# Antibody Fv substitutions against Darcynin 1

The target was Darcynin 1 from Actinomycetes, possibly a single domain of the protein.

Target sequence: MINEAAATETRFVVFVHLTALPSWLRLPHERRAAVRADELLTAFAAHPRIHTQWIDVESYSAASSDILIAHVTDLADWNLLFEKLRDTSFFSEPYFRVDQILVGIEDGYRAAETGAGAA

Starting Fv: VH: EVQLVESGGGLVQPGGSLRLSCAASEILSITTILRWVRQAPGKGLEWVSDIGLFDGTYYADSVKGRFSISRDNSKNTMYLQMSDLRAEDTAVYYCARNAPNNVFVFGVWGQGTTVTVSS VL: DIQMTQSPASLSASVGDRVTISCQASQDVRNLLNWYQHKPGRAPKLLIFDADDLETGVPSRFSGSGSGTHFTLTISSLQPEDIATYYCLQYKSRPLTFGGGTKVEIK

Predicted structure:
């Protein structure tokens, strides 16, 4: 295993801005929990190098109801995860609209200052 | 307003190559999804290729191995490199992109560029 | 691959008529079906997305319905500017596939 290459890789953060649709909002909470467990968590478990958080922002944002945050070092791995997510009922029923996707580099200003990746 | 303009079409012999361009009036990013769709004379619309999130590429079976989609975000331009062209590739080629507020919805299209493959 | 079958292949109707176009998928596409209008020499135009959602700026005489494998596009009162070929598109699975199209003409 090449652990040293992983330590120097760029750390991306992907933000998926989401709006819950009426189809999701009509589901009982027990059904929502089951869909999360059976589909969403299964997809995430297949990609253990991608660390995710699902954030409810409805009380703090007029633009979106939720944000999926993913910490990613391999963008190709993210694309495979996202294809799995596309096939879940979250995006095929769909239960959520994908409003926008943003990507950033974690600590990007430090990388510019120190020349991270130069070694 | 977002606009897409295709170029690079023309007359080419079978077995030849062409490169199509799709220039965008607004900034493209690695989170923009871009698409080529074609229409052969007297036929319907046919999906050809997508370049998706983080440059993930996808192709119709009829063009796999012969066509290569790419983009240069610094030039706000997507490309379709076509090789080993055949008579059945004769078509008007349209480019399209996803909506700013709905990642899976393709409402922005160019006017098309014509490719004719003929002896 | 998911095959999309449109019917009819063509139709003629009078101004003011109600027009219905159908689209059948060979597999369940959930609600991931769009309708496009295409006029010669023009870009395709998105009318309806996700089976029944009307795109901004599209006249309210257009509507979509259906889910799963059977979908319809309805023009409640046909207008002269609606002369075009209409296509359904499924985007649930790659390859993305269009229906064969329905050419709409005025009598």
């Amino acid at each position: 295993m090449i652990n040293e290459a992983a330590a120097t890789e760029t750390r991306f953060v992907v933000f998926v801005h989401l709006t819950a649709l009426p189809s999701w909002l009509r589901l009982p909470h027990e059904r929502r929990a089951a869909v999360r467990a059976d589909e969403l968590l299964t997809a995430f478990a297949a990609h253990p190098r991608i660390h995710t958080q699902w954030i409810d922002v409805e009380s703090y944002s007029a633009a979106s109801s939720d944000i999926l945050i993913a910490h990613v070092t391999d963008l190709a791995d993210w694309n495979l995860l996202f294809e799995k997510l596309r096939d879940t009922s979250f995006f095929s029923e769909p239960y959520f609209r994908v409003d926008q996707i943003l990507v950033g580099i974690e600590d990007g200003y430090r990388a510019a200052e120190t020349g991270a990746g130069a070694a | 307003e977002v606009q897409l303009v295709e170029s690079g079409g023309g007359l080419v012999q079978p077995g030849g190559s062409l490169r199509l361009s799709c220039a965008a009036s607004e900034i493209l990013s690695i989170t923009t999804i871009l698409r080529w769709v074609r229409q052969a004379p007297g036929k319907g619309l046919e999906w050809v290729s997508d370049i998706g999130l983080f440059d993930g590429t996808y192709y119709a079976d009829s063009v796999k191995g012969r066509f290569s989609i790419s983009r240069d975000n610094s030039k706000n331009t997507m490309y379709l490199q076509m090789s080993d062209l055949r008579a059945e590739d004769t078509a008007v080629y349209y480019c399209a992109r996803n909506a700013p507020n709905n990642v899976f919805v393709f409402g922005v299209w160019g006017q098309g560029t014509t490719v004719t493959v003929s002896s | 691959d998911i095959q999309m079958t449109q019917s009819p292949a063509s139709l003629s109707a009078s101004v003011g008529d109600r027009v219905t176009i159908s689209c059948q998928a060979s597999q369940d596409v959930r609600n991931l079906l769009n309708w496009y209008q295409h006029k010669p020499g023009r870009a395709p135009k998105l009318l309806i997305f996700d089976a029944d959602d009307l795109e901004t700026g599209v006249p309210s005489r257009f509507s979509g319905s259906g889910s799963g494998t059977h979908f319809t596009l309805t023009i409640s009162s046909l207008q002269p500017e609606d002369i075009a070929t209409y296509y359904c598109l499924q985007y649930k699975s790659r390859p993305l596939t269009f229906g064969g199209g329905t050419k709409v003409e005025i009598k």

The target site comprised helical residues between Leu75 and Ser92, a loop at Glu93 and Pro94, and strands carrying Phe12, Val14 and Arg97 to Val103. Antibody residues are labelled heavy or light, and all others belong to the target. Numbering is sequential along each chain.

Structures and outcomes were computed rather than measured, with rankings reflecting how a structure prediction model judged each interface. Each mutant was built from and compared with the best design so far, called the reference.

## Heavy I30P, G56R and V103Y

Heavy Ile30 lay against target Val103, and heavy Gly56 grazed Asn79. In CDR-H3, heavy Val103 paired its backbone with Val98 and touched Gln100 and Ile101. The mutant ranked higher and became the reference.

Heavy Tyr103 kept the backbone bond and reached Phe82, heavy Arg56 formed a salt bridge with Glu83, and heavy Pro30 made no steady contact. Aromatic packing and charge pairing may both have helped, though their contributions could not be separated.

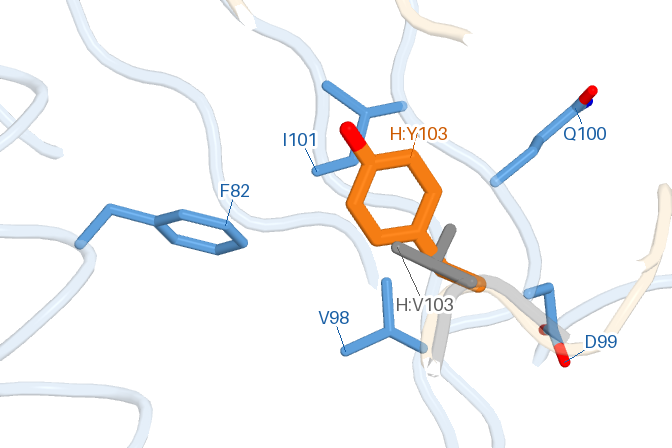
Heavy V103Y beside target Phe82, Val98 and Ile101, with the old side chain gray, the new one orange and target residues blue. The close-ups each come from a single predicted structure, whose polar contacts are dashed; a bond that most other predictions lack is treated as absent in the text.

## Light K92R

Light Lys92 in CDR-L3 only brushed Arg86. With arginine there, the design ranked higher and was carried forward.

Light Arg92 formed a salt bridge with Asp87, as did light Arg30, while light Arg94 paired with Glu83. Since the charge was unchanged, arginine's reach and broad guanidinium group probably suited this acidic patch better.

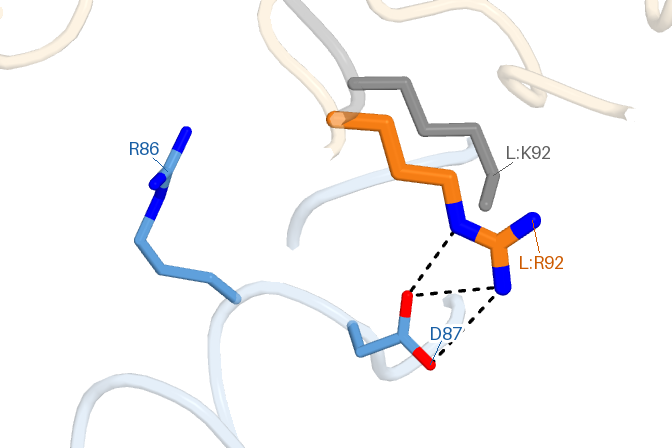
Light K92R near target Arg86 and Asp87.

## Heavy Y58V and F104N, light R92E

Heavy Tyr58 grazed Glu83, heavy Phe104 rested against Phe82, Arg86 and Val98, and light Arg92 paired with Asp87. This combination ranked far lower.

The antibody could not be placed reliably. Plausibly, asparagine was too small and polar for the hydrophobic patch, while glutamate repelled Asp87.

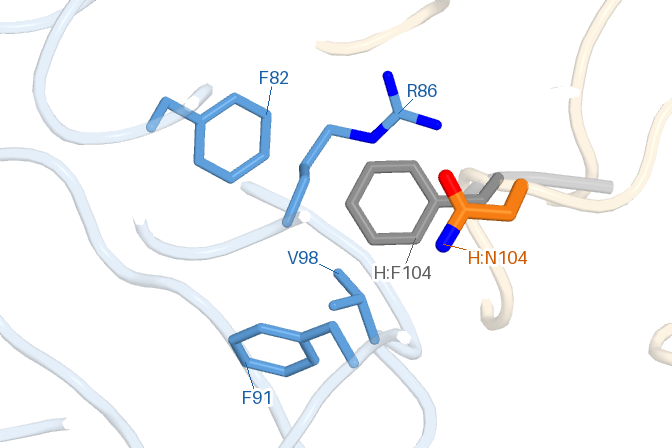
Heavy F104N overlaid on the reference pose, with target Phe82, Arg86 and Val98.

## Heavy N101G and F104L, light D50A

Heavy Asn101 made a backbone hydrogen bond to Arg97, heavy Phe104 covered the Phe82 patch, and light Asp50 touched Pro94. Replacing them gave a mutant that ranked far lower.

No dependable pose emerged. Leucine may have underfilled the ring's space and glycine may have loosened CDR-H3, but neither was tested alone.

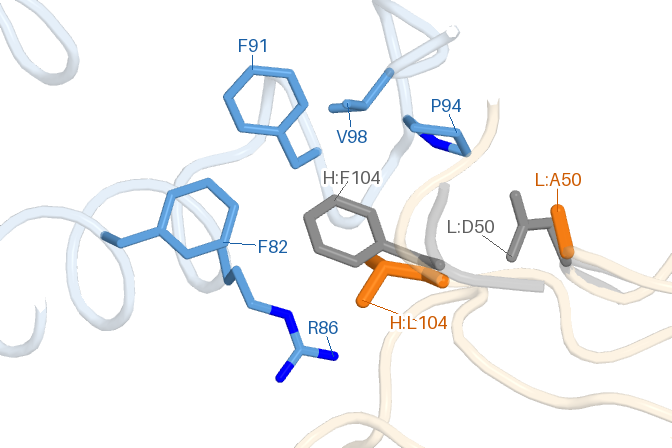
Heavy F104L and light D50A overlaid on the reference pose, with target Phe82, Pro94 and Val98.

## Light N31D, Y91Q and R92H

Light Asn31 hydrogen-bonded to the backbones of Ser92 and Glu93, light Tyr91 made a backbone bond to Arg86, and light Arg92 engaged Asp87. The mutant ranked far below the reference.

Light Gln91 kept its bond, but light His92 lost the salt bridge and light Asp31 only skimmed the loop. Removing positive charge and adding negative charge probably suited the acidic Asp87 and Glu93 poorly.

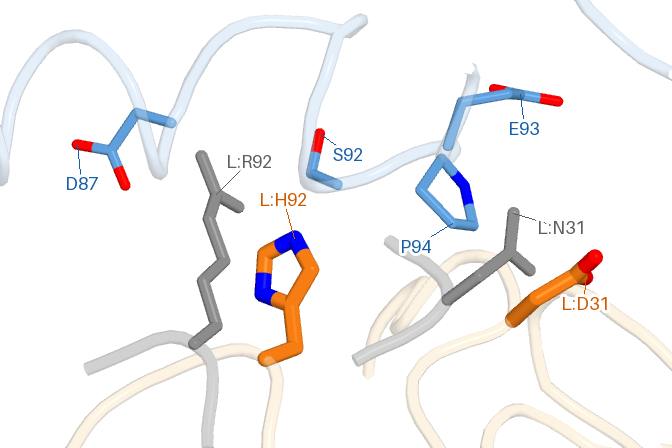
Light N31D and R92H near target Asp87, Ser92 and Glu93.

## Heavy F54I and N102L, light N31K

Heavy Phe54 in CDR-H2 nestled among target Phe12, Val14, Leu75, Trp78 and Val103. Heavy Asn102 contacted Arg97 and Asp99, and light Asn31 bonded to Ser92 and Glu93. The result ranked lower.

Heavy Ile54 touched only Leu75, Ala76 and Asn79. Heavy Leu102 preserved its contacts, while light Lys31 scarcely reached the loop. Withdrawal from the hydrophobic pocket was a likely cost.

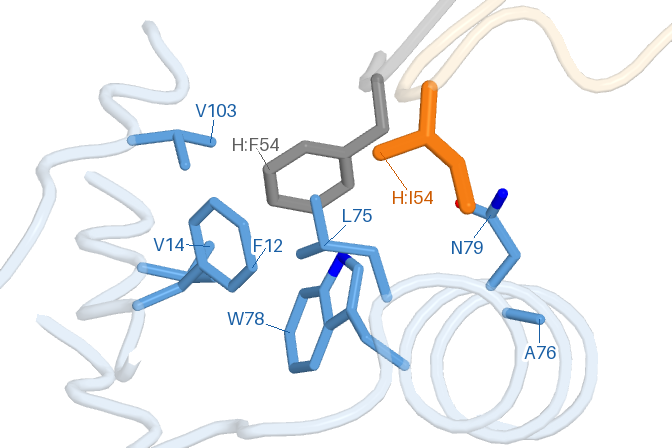
Heavy F54I among target Phe12, Val14, Leu75 and Trp78.

## Light R30N

Light Arg30 in CDR-L1 formed a salt bridge with Asp87 and hydrogen bonds to its backbone and to Ser92. Asparagine ranked lower.

Light Asn30 bonded to the backbones of Ser92 and Glu93, but neighbouring light Asn31 lost its own bonds there. The shorter, neutral side chain apparently gave up Asp87 for contacts the loop already had.

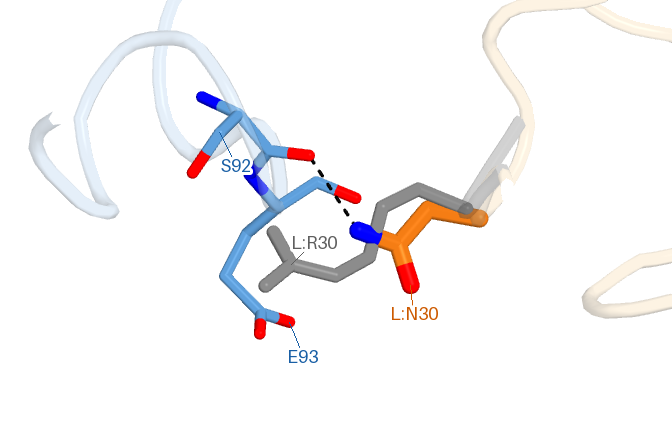
Light R30N near target Ser92 and Glu93, with the reference overlaid on the mutant pose.

## Heavy Y103D and F104L, light L32N

Heavy Tyr103 and Phe104 both contacted target Phe82 and Val98, while light Leu32 leaned on Ser92. Together, the substitutions ranked far lower.

The pose was too uncertain to assign contacts. Losing two adjacent rings and introducing a charge beside nonpolar residues probably undermined the centre of the interface.

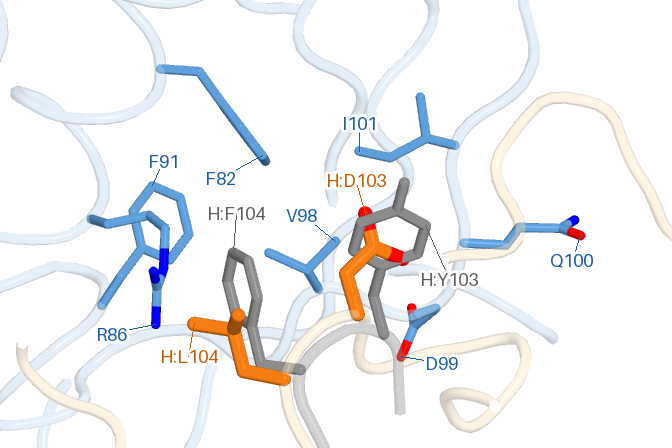
Heavy Y103D and F104L overlaid on the reference pose, with target Phe82, Val98 and Ile101.

## Heavy F104D

Heavy Phe104, which contacted Phe82, Arg86 and Val98, was changed alone. The aspartate mutant ranked far lower.

Heavy Asp104 gained a salt bridge with Arg86, but the pose moved and heavy Tyr103 lost Phe82. The charge pair seemingly could not replace the ring's packing or repay the cost of stripping water from a carboxylate.

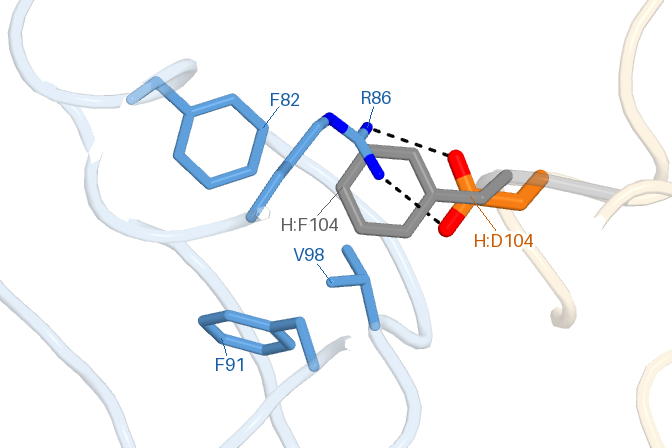
Heavy F104D among target Phe82, Arg86, Phe91 and Val98.

## Heavy Y58F, Y103L and F104W

Heavy Tyr58 lay at the edge of Glu83, and heavy Tyr103 and Phe104 shared the target's Phe82 patch. This mutant ranked lower than the reference.

The new residues kept most of the same partners, yet heavy Phe54 lost Phe12 and Val14. Altered shapes in CDR-H3 may have disturbed the seating of CDR-H2, suggesting that hydrophobicity alone was insufficient.

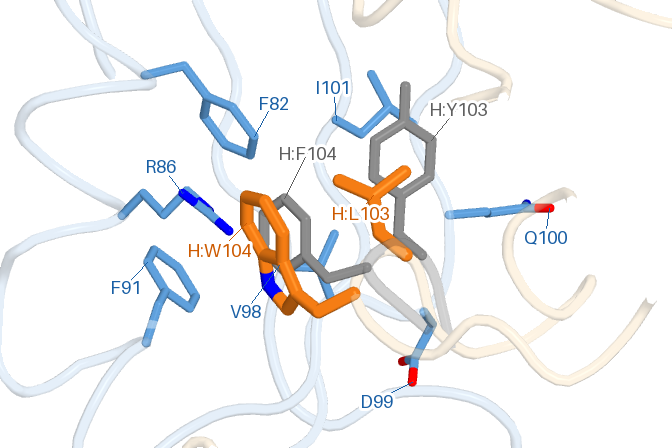
Heavy Y103L and F104W beside target Phe82, Arg86, Val98 and Ile101.

## Heavy Y103Q

Heavy Tyr103 touched Phe82, Val98, Gln100 and Ile101 and shared a backbone bond with Val98. This single substitution ranked far lower.

No reliable placement was obtained. Glutamine could in principle make the same backbone bond, so the loss pointed to a need for nonpolar side-chain packing.

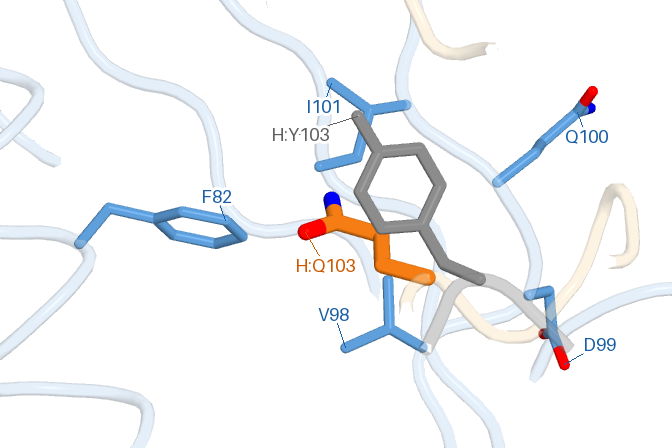
Heavy Y103Q overlaid on the reference pose, with target Phe82, Val98 and Ile101.

## Heavy R56L and N102L, light R92Y

Heavy Arg56 lay against Asn79, heavy Asn102 touched Arg97 and paired its backbone with Asp99, and light Arg92 bridged to Asp87. The design ranked far lower with these changes.

The antibody shifted, losing the Asp99 bond and the light Arg92 salt bridge. Because heavy N102L had kept the backbone bond earlier, removing two arginines near the helix's acidic residues seemed the likelier cause.

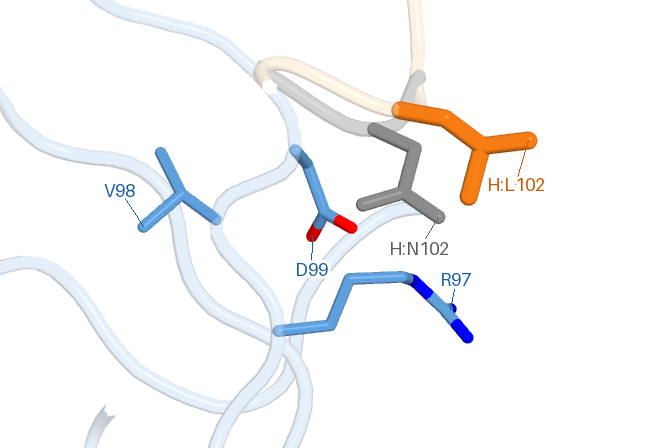
Heavy N102L beside target Arg97, Val98 and Asp99.

## Heavy I33N and Y58R, light N31K and Y91D

Heavy Ile33 had no persistent target contact, and heavy Tyr58 grazed Glu83. Light Asn31 bonded to Ser92 and Glu93, and light Tyr91 to Arg86. The mutant ranked higher, and all four substitutions entered the reference.

Heavy Arg58 and Arg56 both formed salt bridges with target Glu83, although light Arg30 and Arg94 lost their bridges. Light Lys31 kept the backbone bond to Ser92, light Asp91 kept the one to Arg86, and heavy Asn33 stayed without a steady partner. Charge pairing at Glu83 was a plausible contributor, but no substitution was isolated.

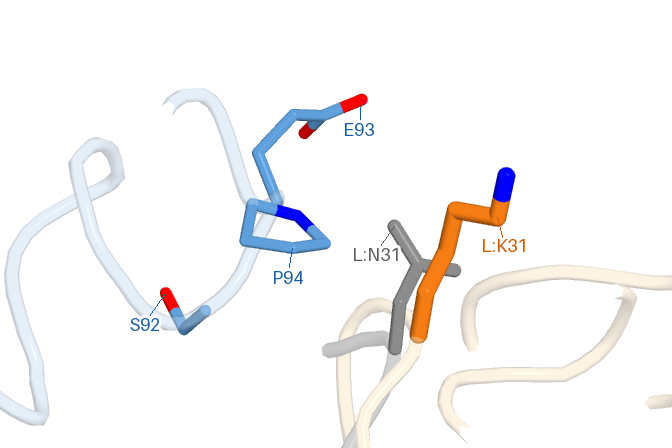
Light N31K beside target Ser92, Glu93 and Pro94.

## Heavy Y103L, light R30K, D91G and L96V

Heavy Tyr103 contacted Phe82, Val98 and Ile101. Light Arg30 hydrogen-bonded to Ser92 and light Asp91 to Arg86, while light Leu96 had no regular target partner. Against the updated reference, the mutant ranked lower.

Heavy Leu103 retained its contacts, but both light-chain hydrogen bonds disappeared, along with the bridge from light Arg92 to Asp87. That thinner polar network may explain the drop.

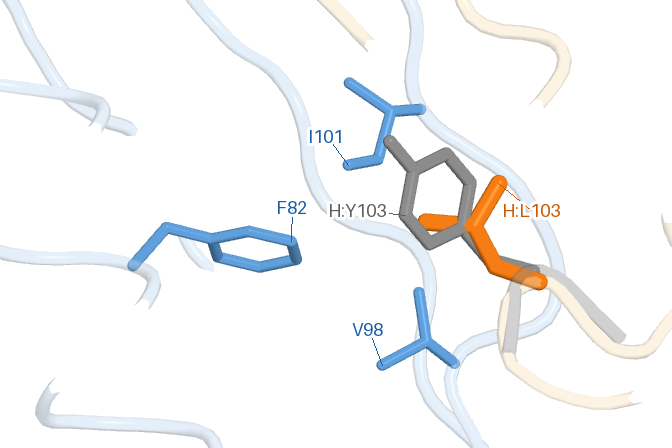
Heavy Y103L against target Phe82, Val98 and Ile101.

## Heavy R58Y and Y103V, light D91V and R94H

Heavy Arg58 paired with Glu83, heavy Tyr103 reached Phe82, light Asp91 bonded to Arg86, and light Arg94 lacked a lasting contact. This set ranked lower and was not kept.

Heavy Tyr58 exchanged the salt bridge for a hydrogen bond, heavy Val103 fell short of Phe82, and light Val91 only brushed Arg86. Light His94 added no contact. Several small losses probably accumulated.

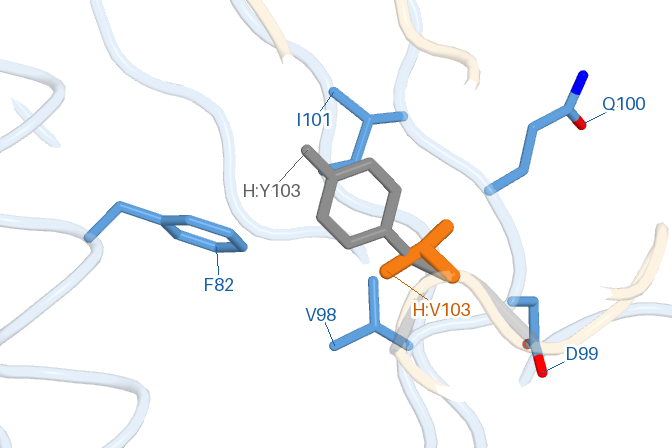
Heavy Y103V near target Phe82, Val98 and Ile101.

## The final design and what the target wants

The best design carried heavy I30P, I33N, G56R, Y58R and V103Y with light N31K, Y91D and K92R. It ranked far higher than the start, and its interface was predicted with confidence.

Final Fv: VH: EVQLVESGGGLVQPGGSLRLSCAASEILSPTTNLRWVRQAPGKGLEWVSDIGLFDRTRYADSVKGRFSISRDNSKNTMYLQMSDLRAEDTAVYYCARNAPNNYFVFGVWGQGTTVTVSS VL: DIQMTQSPASLSASVGDRVTISCQASQDVRKLLNWYQHKPGRAPKLLIFDADDLETGVPSRFSGSGSGTHFTLTISSLQPEDIATYYCLQDRSRPLTFGGGTKVEIK

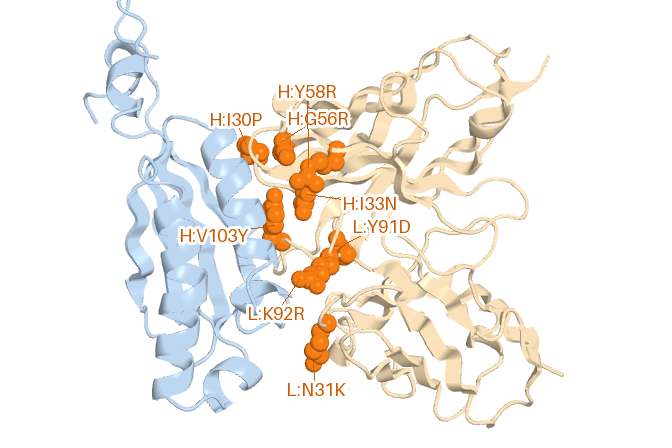
The whole final complex, with the target pale blue, the binder pale orange and side chains that differ from the start as orange spheres.

The predictions favored an aromatic core. Heavy Phe54 filled the pocket around Val14 and Trp78, while heavy Tyr103 and Phe104 covered target Phe82 and Val98. Heavy position 103 kept its backbone bond to Val98 with valine or leucine too, but the highest-ranked designs had tyrosine.

Around that core, they favored arginines: at heavy 56 and 58 facing Glu83, at light 92 facing Asp87, and at light 30 beside Ser92. Single substitutions supported the two light-chain choices, whereas the heavy pair was tested only in combinations. Light 31 and 91 bonded through their backbones and accepted more than one side chain, depending on context.

The predictions disfavored replacing the rings at heavy 103 or 104 with acidic or amide side chains, even when a salt bridge resulted. With less certainty, they also argued against resizing heavy Phe54 or Phe104 and against acidic residues at light 31 or 92, near target Glu93 and Asp87.